# Nanobody swaps against a stress-response A/B barrel protein

The target is a stress-response A/B barrel domain-containing protein from leotiomyceta: MSLTHTVLFQFKADVDSNDVKETCKGFLNLKDQCIHPTSNNPYIISVKGGKDNSPEGMQNGITHGFVLTFNSAEDRDYYVKSDSAHHAFVAKVGGFLEKVIVVDFEDGVY

The starting binder is a 113-residue nanobody: QVQLQESGGGLVQAGGSLRLSCAASGNISSLYFMGWYRQAPGKEREFVAAIFEDGSITYADSVKGRFTISRDNAKNTVYLQMNSLKPEDTAVYYCASDLPGYWGQGTQVTVSS

Co-folded model of the target and the binder:
Amino acid sequence: MSLTHTVLFQFKADVDSNDVKETCKGFLNLKDQCIHPTSNNPYIISVKGGKDNSPEGMQNGITHGFVLTFNSAEDRDYYVKSDSAHHAFVAKVGGFLEKVIVVDFEDGVY
Amino acid sequence: QVQLQESGGGLVQAGGSLRLSCAASGNISSLYFMGWYRQAPGKEREFVAAIFEDGSITYADSVKGRFTISRDNAKNTVYLQMNSLKPEDTAVYYCASDLPGYWGQGTQVTVSS
């Protein structure tokens, strides 16, 4: 069953806009850069994300959202715990964030 | 809360070596990674090296082959062995962990030509 991995960022107010853009591009590039060790192939089904543009005013400081789809919880677990491209991304973004919210779910599971 | 304390900075000639230490204390049982960042005068803070909970390691391209990160779990301490130092390695080096992150106060490394 597919798994949705939702990541919401609040960038610090003083972070340069070019660093924000490069961070966002880096996150999207993980689709191609994250390789499963068994298949030697990309395993993330999709990565979508961007700057918040909701008019409702309920962002609670969040500035950007990202949604990843995995074929399984096992693939999501590898991504989080072990994937070297993901680790490199986490390390590079380390000084730019005020807040991170992560919510994962399987569609239709309540 | 996590507190991070750096040590080991100093003045060294080009080609020399230094070893930085970062001791972690407080509620440290769930740290995802610990790593090093640096900031040179007039530049933005940049990533140097990190070691993750699973033991995997990531380096910035500019330091690969010269710097080595390691961890002593018994002491909750991460080390950065810096060899073949260059003047462009001059910066304040910060220890950090997790996102959005805990940060140390920094330790100055100065590499003279």

Numbering is sequential along each chain and follows no antibody scheme. The site is mainly a helical stretch of the target from V80 to F96, with a strand at E98 to V100. The nanobody meets it with its binding loops (CDR1, CDR2 and CDR3) and part of its framework.

All structures and binding outcomes here come from computation, not measurement. Each mutant is made by swapping binder residues in the running best, initially the starting nanobody.

## F52L

What happens when leucine replaces phenylalanine in CDR2?

Predicted affinity decreases sharply. F52 rests against target H87 and V90, whereas the mutant cannot be placed reliably on the target. The flat ring may supply a surface that leucine cannot match, and F52 stays.

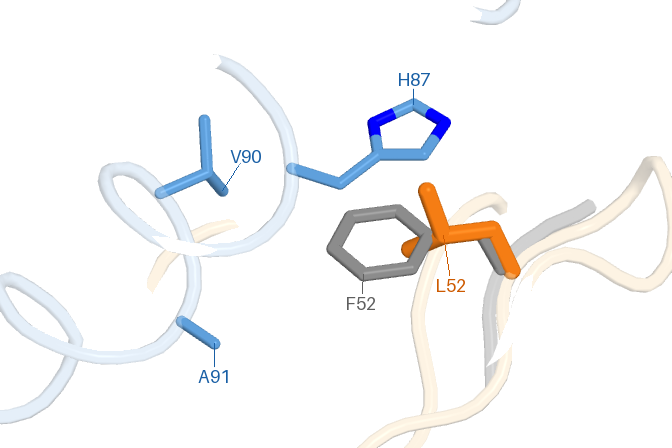
F52L laid onto the earlier design's pose, with the old side chain gray, the new one orange and target H87, V90 and A91 blue. Throughout, dashed lines are the polar contacts of just the one model drawn; the description keeps to bonds found in a majority of the models.

## T58I

How does isoleucine fare in place of this CDR2 threonine?

The mutant is predicted to bind better and becomes the running best. T58 lies against target A88, while I58 only grazes target H87 and A88, which explains little. The benefit may arise elsewhere: binder Y32 and P100 gain packing against target V80 and V100, respectively, and binder D54 gains a hydrogen bond to target H87.

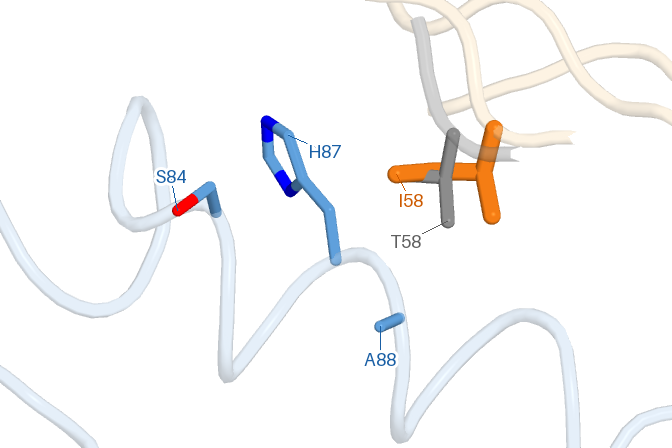
T58I beside target S84, H87 and A88.

## L99V

What does shortening this CDR3 leucine to valine do?

The swap is predicted to be very damaging and is dropped. L99 sits against target V90, V93 and G94, but no trustworthy pose emerges with valine. The shorter side chain may fail to reach this nonpolar patch.

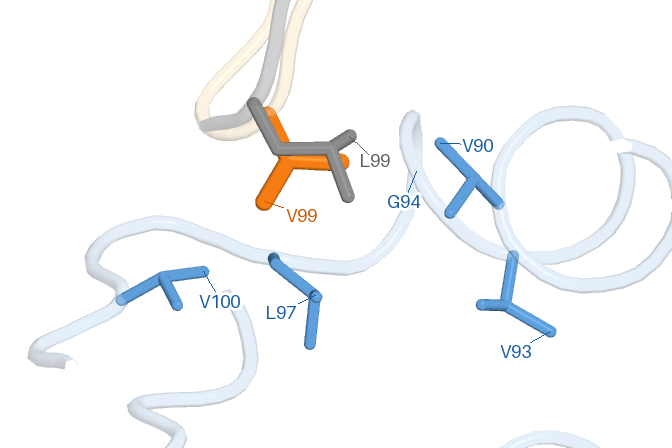
L99V with target V90, V93, G94, L97 and V100.

## Y32F + P100V

What follows from removing a hydroxyl in CDR1 while replacing a proline in CDR3?

The predicted effect is strongly negative, so neither swap is kept. Y32 hydrogen-bonds to the target's V80 backbone, H86 and H87; phenylalanine still packs nearby but cannot form those bonds. Binder V100 keeps proline's contacts with target E98, K99 and V100 but loses L97. Either the missing hydroxyl or the loss of proline's rigidity could be responsible.

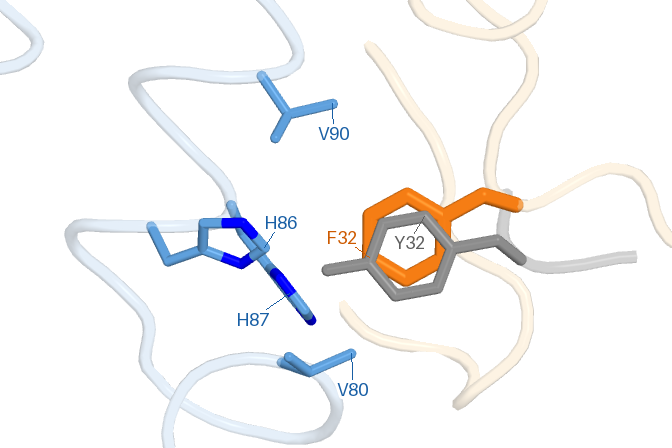
Y32F with target V80, H86, H87 and V90.

## F52L

With I58 present, how does leucine perform at CDR2 position 52?

This mutant is expected to be a far weaker binder. The ring's packing against target H87 and V90 gives way to an uncertain pose, so I58 apparently does not compensate. The running best is unchanged.

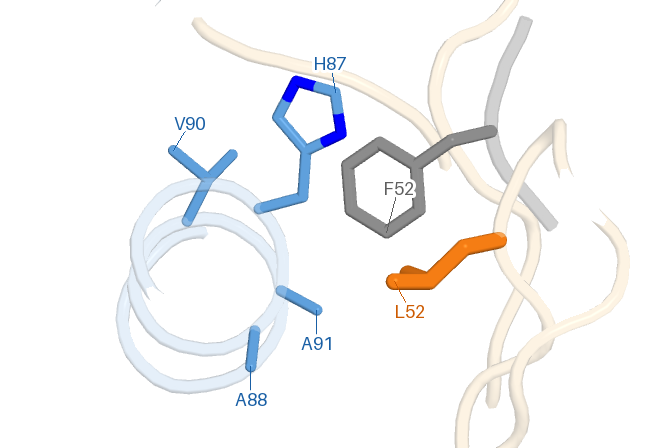
F52L near target H87, A88, V90 and A91.

## F52M

What about methionine at the same position?

It is predicted to bind much worse and is discarded. Methionine is hydrophobic and flexible, yet no dependable arrangement replaces that of F52 against target H87 and V90. Hydrophobicity alone seems insufficient here.

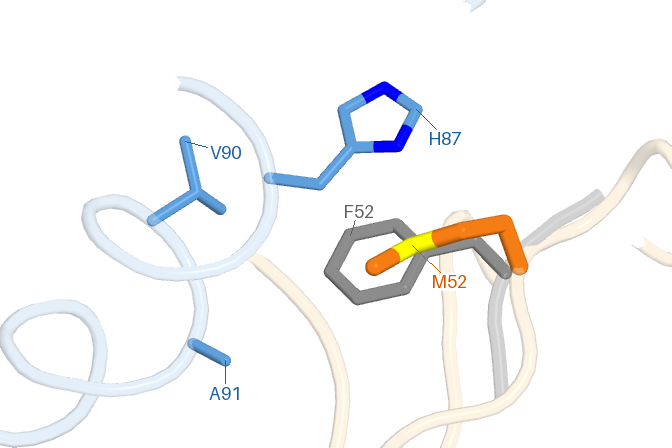
F52M near target H87, V90 and A91.

## D54Y

How does trading a CDR2 aspartate for tyrosine affect the design?

Predicted affinity increases, and Y54 joins the running best. The aspartate's hydrogen bond to target H87 is replaced by packing against target K81, and binder I58 settles against target H87. Meanwhile, binder Y32 loses its bond to target H86 and its packing against H87, and binder Y37 leaves target G94. Contact with the lysine, or removal of a charge that is costly to shield from water, may outweigh these losses.

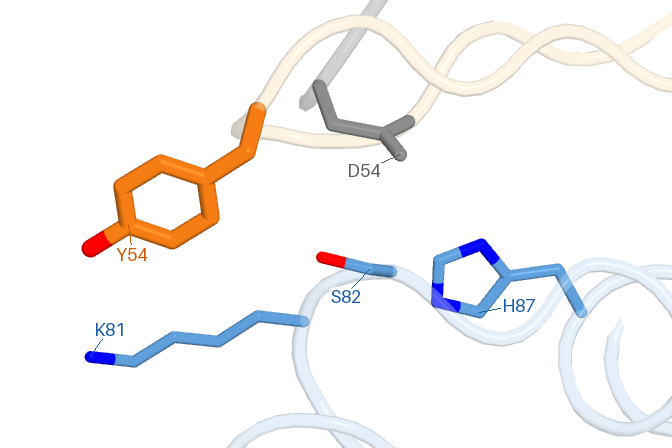
D54Y with target K81, S82 and H87.

## S56N + G101K

What comes of pairing asparagine in CDR2 with lysine in CDR3?

The pair is predicted to be advantageous, and both swaps are carried forward. Like serine, N56 touches and hydrogen-bonds to target H87, but its longer amide also bonds to the target's S82 backbone. Neither glycine nor lysine at binder position 101 makes lasting contact with the target. The new bond is a plausible cause, although the swaps are not tested separately.

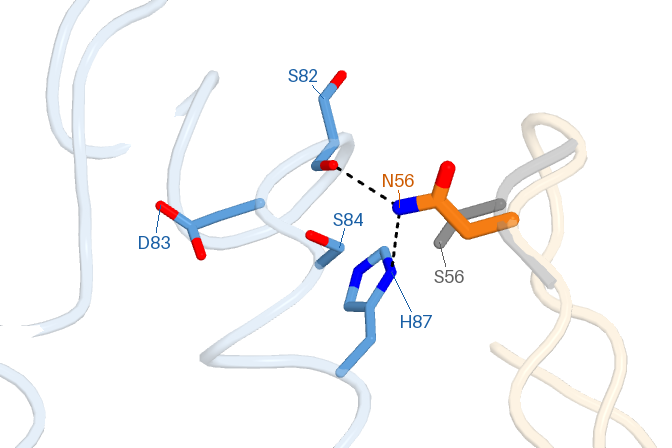
S56N with target S82, D83, S84 and H87.

## I58T

What if CDR2 position 58 now returns to threonine?

The swap is predicted to be tolerated, with essentially no change, and the running best keeps I58. Isoleucine contacts target H87 and A88, while threonine reaches only A88. Isoleucine's earlier advantage therefore seems to depend on the surrounding sequence.

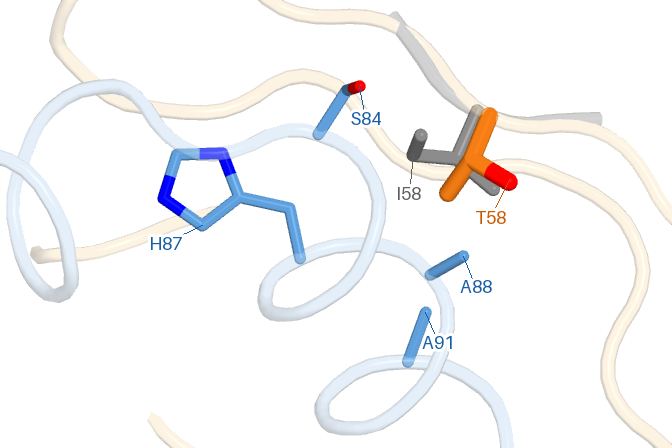
I58T beside target S84, H87, A88 and A91.

## Y54N

How does a small amide compare with tyrosine at CDR2 position 54?

The mutant is expected to be a stronger binder and takes over as the running best. Where tyrosine leans on target K81, asparagine hydrogen-bonds to that residue's backbone. Binder F47 also gains packing against target K92, as does binder F52 against target A91. The backbone bond may help seat the loop more snugly.

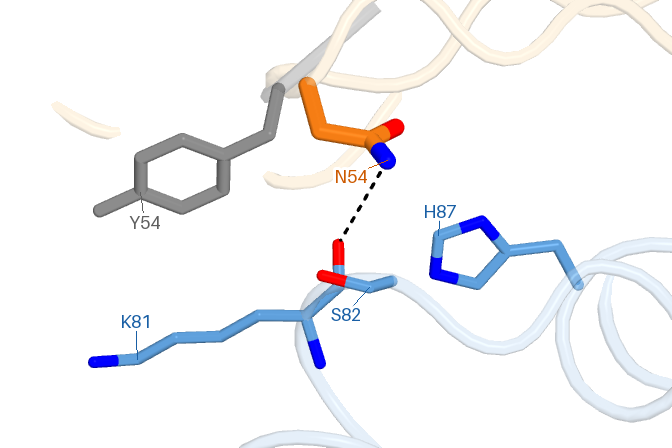
Y54N with target K81, S82 and H87.

## N54D

What happens when that amide becomes a carboxylate?

Predicted affinity decreases steeply, so N54 remains. Aspartate bonds to target H87 instead of the K81 backbone. Binder F52 loses its packing against target V90 and A91, and binder F47 loses target K92. Aspartate has asparagine's shape but is charged and lacks a side-chain hydrogen-bond donor, which may draw the loop into a poorer position.

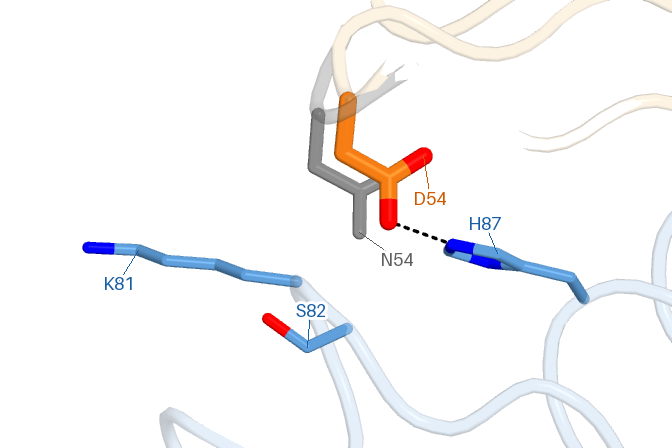
N54D with target K81, S82 and H87.

## N56S + I58S

How does CDR2 fare with serine at both positions?

The predicted effect is negative, and the pair is set aside. S56 keeps a hydrogen bond to target H87 but lacks the bond to the S82 backbone, while binder S58 still touches target A88. Neither serine packs against target H87, although binder Y32 gains a bond to it. Shorter reach may be the problem, but the cost cannot be assigned to either swap alone.

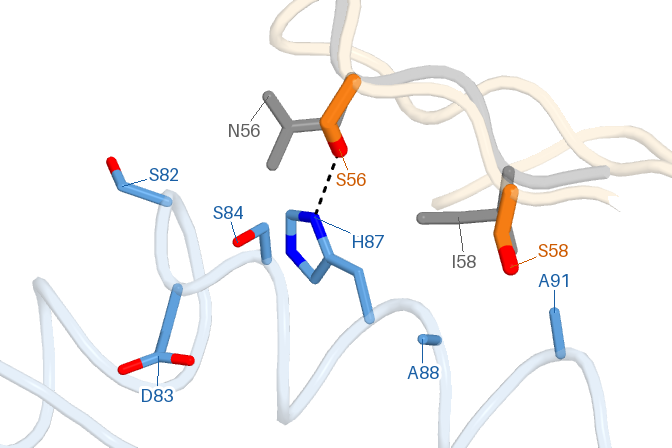
N56S + I58S with target S82, D83, S84, H87, A88 and A91.

## F52L

What does leucine at position 52 do now that CDR2 carries N54 and N56?

The swap is again predicted to be severely damaging and is not adopted. F52 now covers target H87, V90 and A91, while the mutant has no convincing placement. The neighboring backbone bonds apparently cannot make up for the ring.

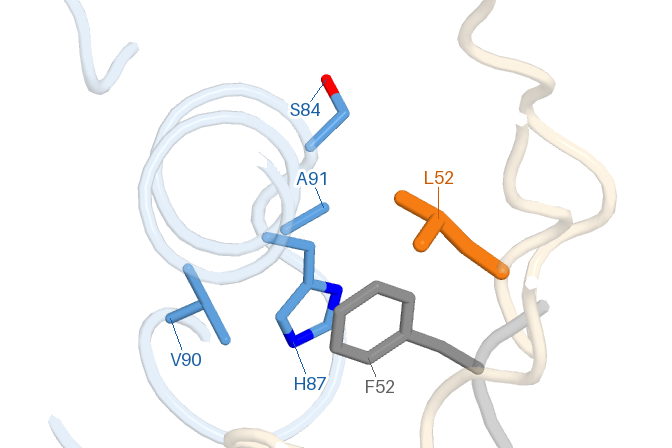
F52L near target S84, H87, V90 and A91.

## I58Y

What is the effect of an aromatic side chain at CDR2 position 58?

The mutant is predicted to bind worse, leaving I58 in place. Tyrosine retains isoleucine's contacts with target H87 and A88 and adds S84, but binder N56 stops packing against target H87. The bulky ring may disturb its neighbor, offsetting the extra surface it covers.

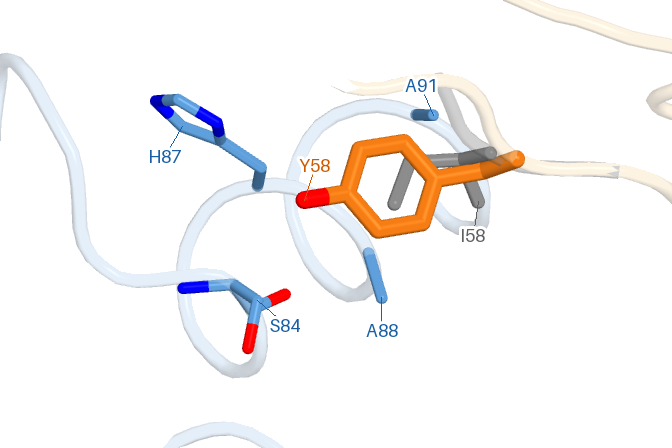
I58Y beside target S84, H87, A88 and A91.

## F52N + L99V

How do a polar residue in CDR2 and valine in CDR3 act together?

A much weaker binder is expected, and both swaps are dropped. In the running best, F52 meets target H87, V90 and A91, and binder L99 meets target G94. The mutant's pose is too uncertain to interpret. L99V has a similar outcome alone in an earlier background, so the share due to F52N is unknown.

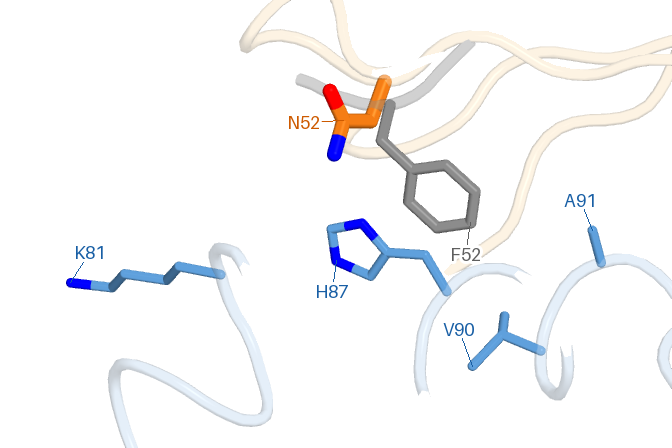
F52N laid onto the earlier design's pose, with target K81, H87, V90 and A91.

## Y32H

What does histidine do in place of the CDR1 tyrosine?

The predicted effect is large and negative, so Y32 is retained. Tyrosine lies against target V80 and hydrogen-bonds to its backbone. Histidine holds no stable contact, perhaps because it is too short, and binder N56 also loses its packing against target H87.

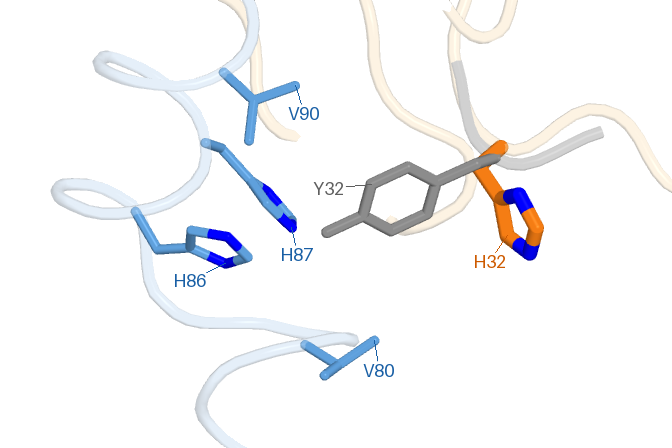
Y32H with target V80, H86, H87 and V90.

## N56Q

What results from lengthening this CDR2 amide by one carbon?

Predicted affinity decreases, and N56 stays. Glutamine preserves the bonds to the target's S82 backbone and H87, but packs against S84 instead of H87. Binder I58 loses target H87 too. New bonds from binder Y32 to target H87 and from binder E44 to the target's D16 backbone seem not to repay the lost packing.

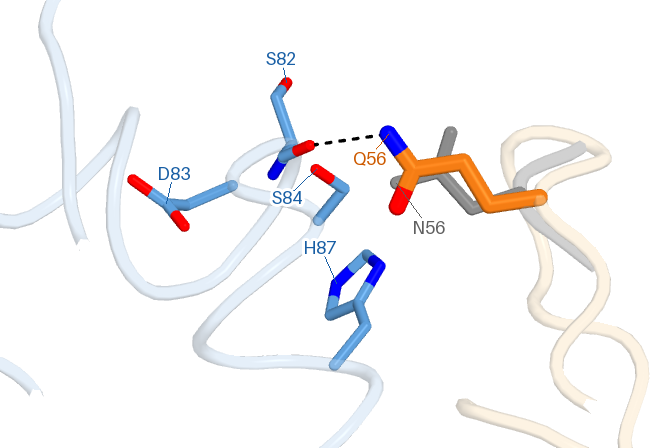
N56Q with target S82, D83, S84 and H87.

## Y32N

How does asparagine perform at CDR1 position 32?

This mutant is predicted to bind far worse and is not kept. Tyrosine's packing and backbone bond at target V80 vanish, with no persistent contact in their place. Binder F33 loses target V90, and binder N56 no longer packs against target H87. Binder E44 gains a bond to the target's D16 backbone, and binder R45 moves clear of the like-charged target K12, but these changes apparently cannot offset the lost reach.

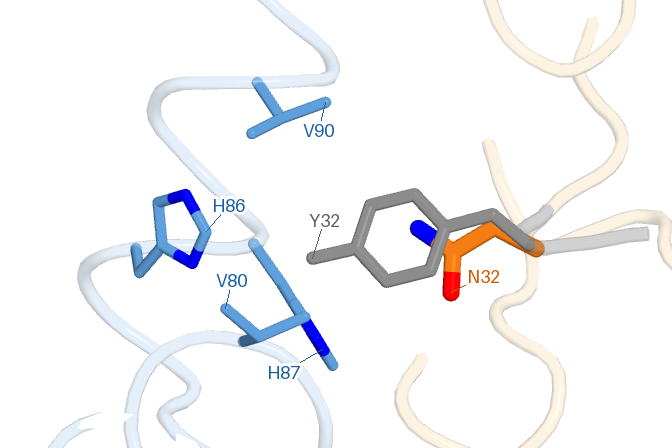
Y32N with target V80, H86, H87 and V90.

## T58I + D54N + S56N + G101K

The overall best design carries these swaps and is predicted to bind far better than the start, with a confidently modelled interface: QVQLQESGGGLVQAGGSLRLSCAASGNISSLYFMGWYRQAPGKEREFVAAIFENGNIIYADSVKGRFTISRDNAKNTVYLQMNSLKPEDTAVYYCASDLPKYWGQGTQVTVSS

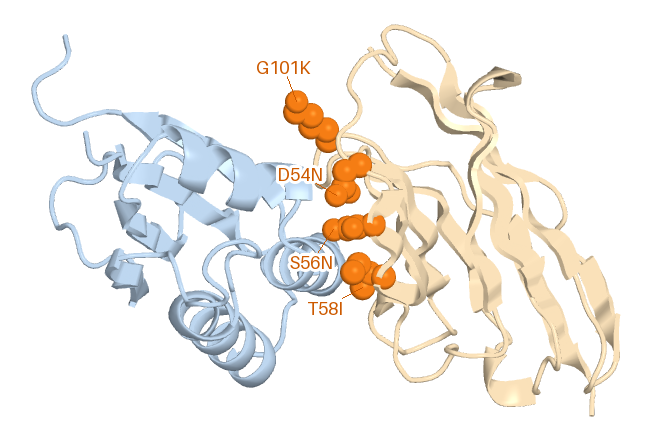
The final complex, with the target pale blue, the binder pale orange and the side chains that differ from the start as orange spheres.

## What this target wants from a binder

The predictions favor tyrosine at binder position 32, reaching the target's V80 backbone; phenylalanine at binder position 52, over target H87, V90 and A91; and leucine at binder position 99, beside target G94. Binder P100 lies along the target's strand, and binder F33, Y37, F47 and W103 add helix contacts, though none of these is tested alone.

In CDR2, the predictions favor compact neutral amides at 54 and 56 that bond to the target's K81 and S82 backbone. Binder position 58 suits a medium, branched side chain, with threonine matching isoleucine in one background. Binder K101 has no demonstrated role of its own.

The predictions argue against removing the ring at 52, shortening 32 or 99, placing aspartate at 54, lengthening 56 to glutamine, or putting a bulky tyrosine at 58.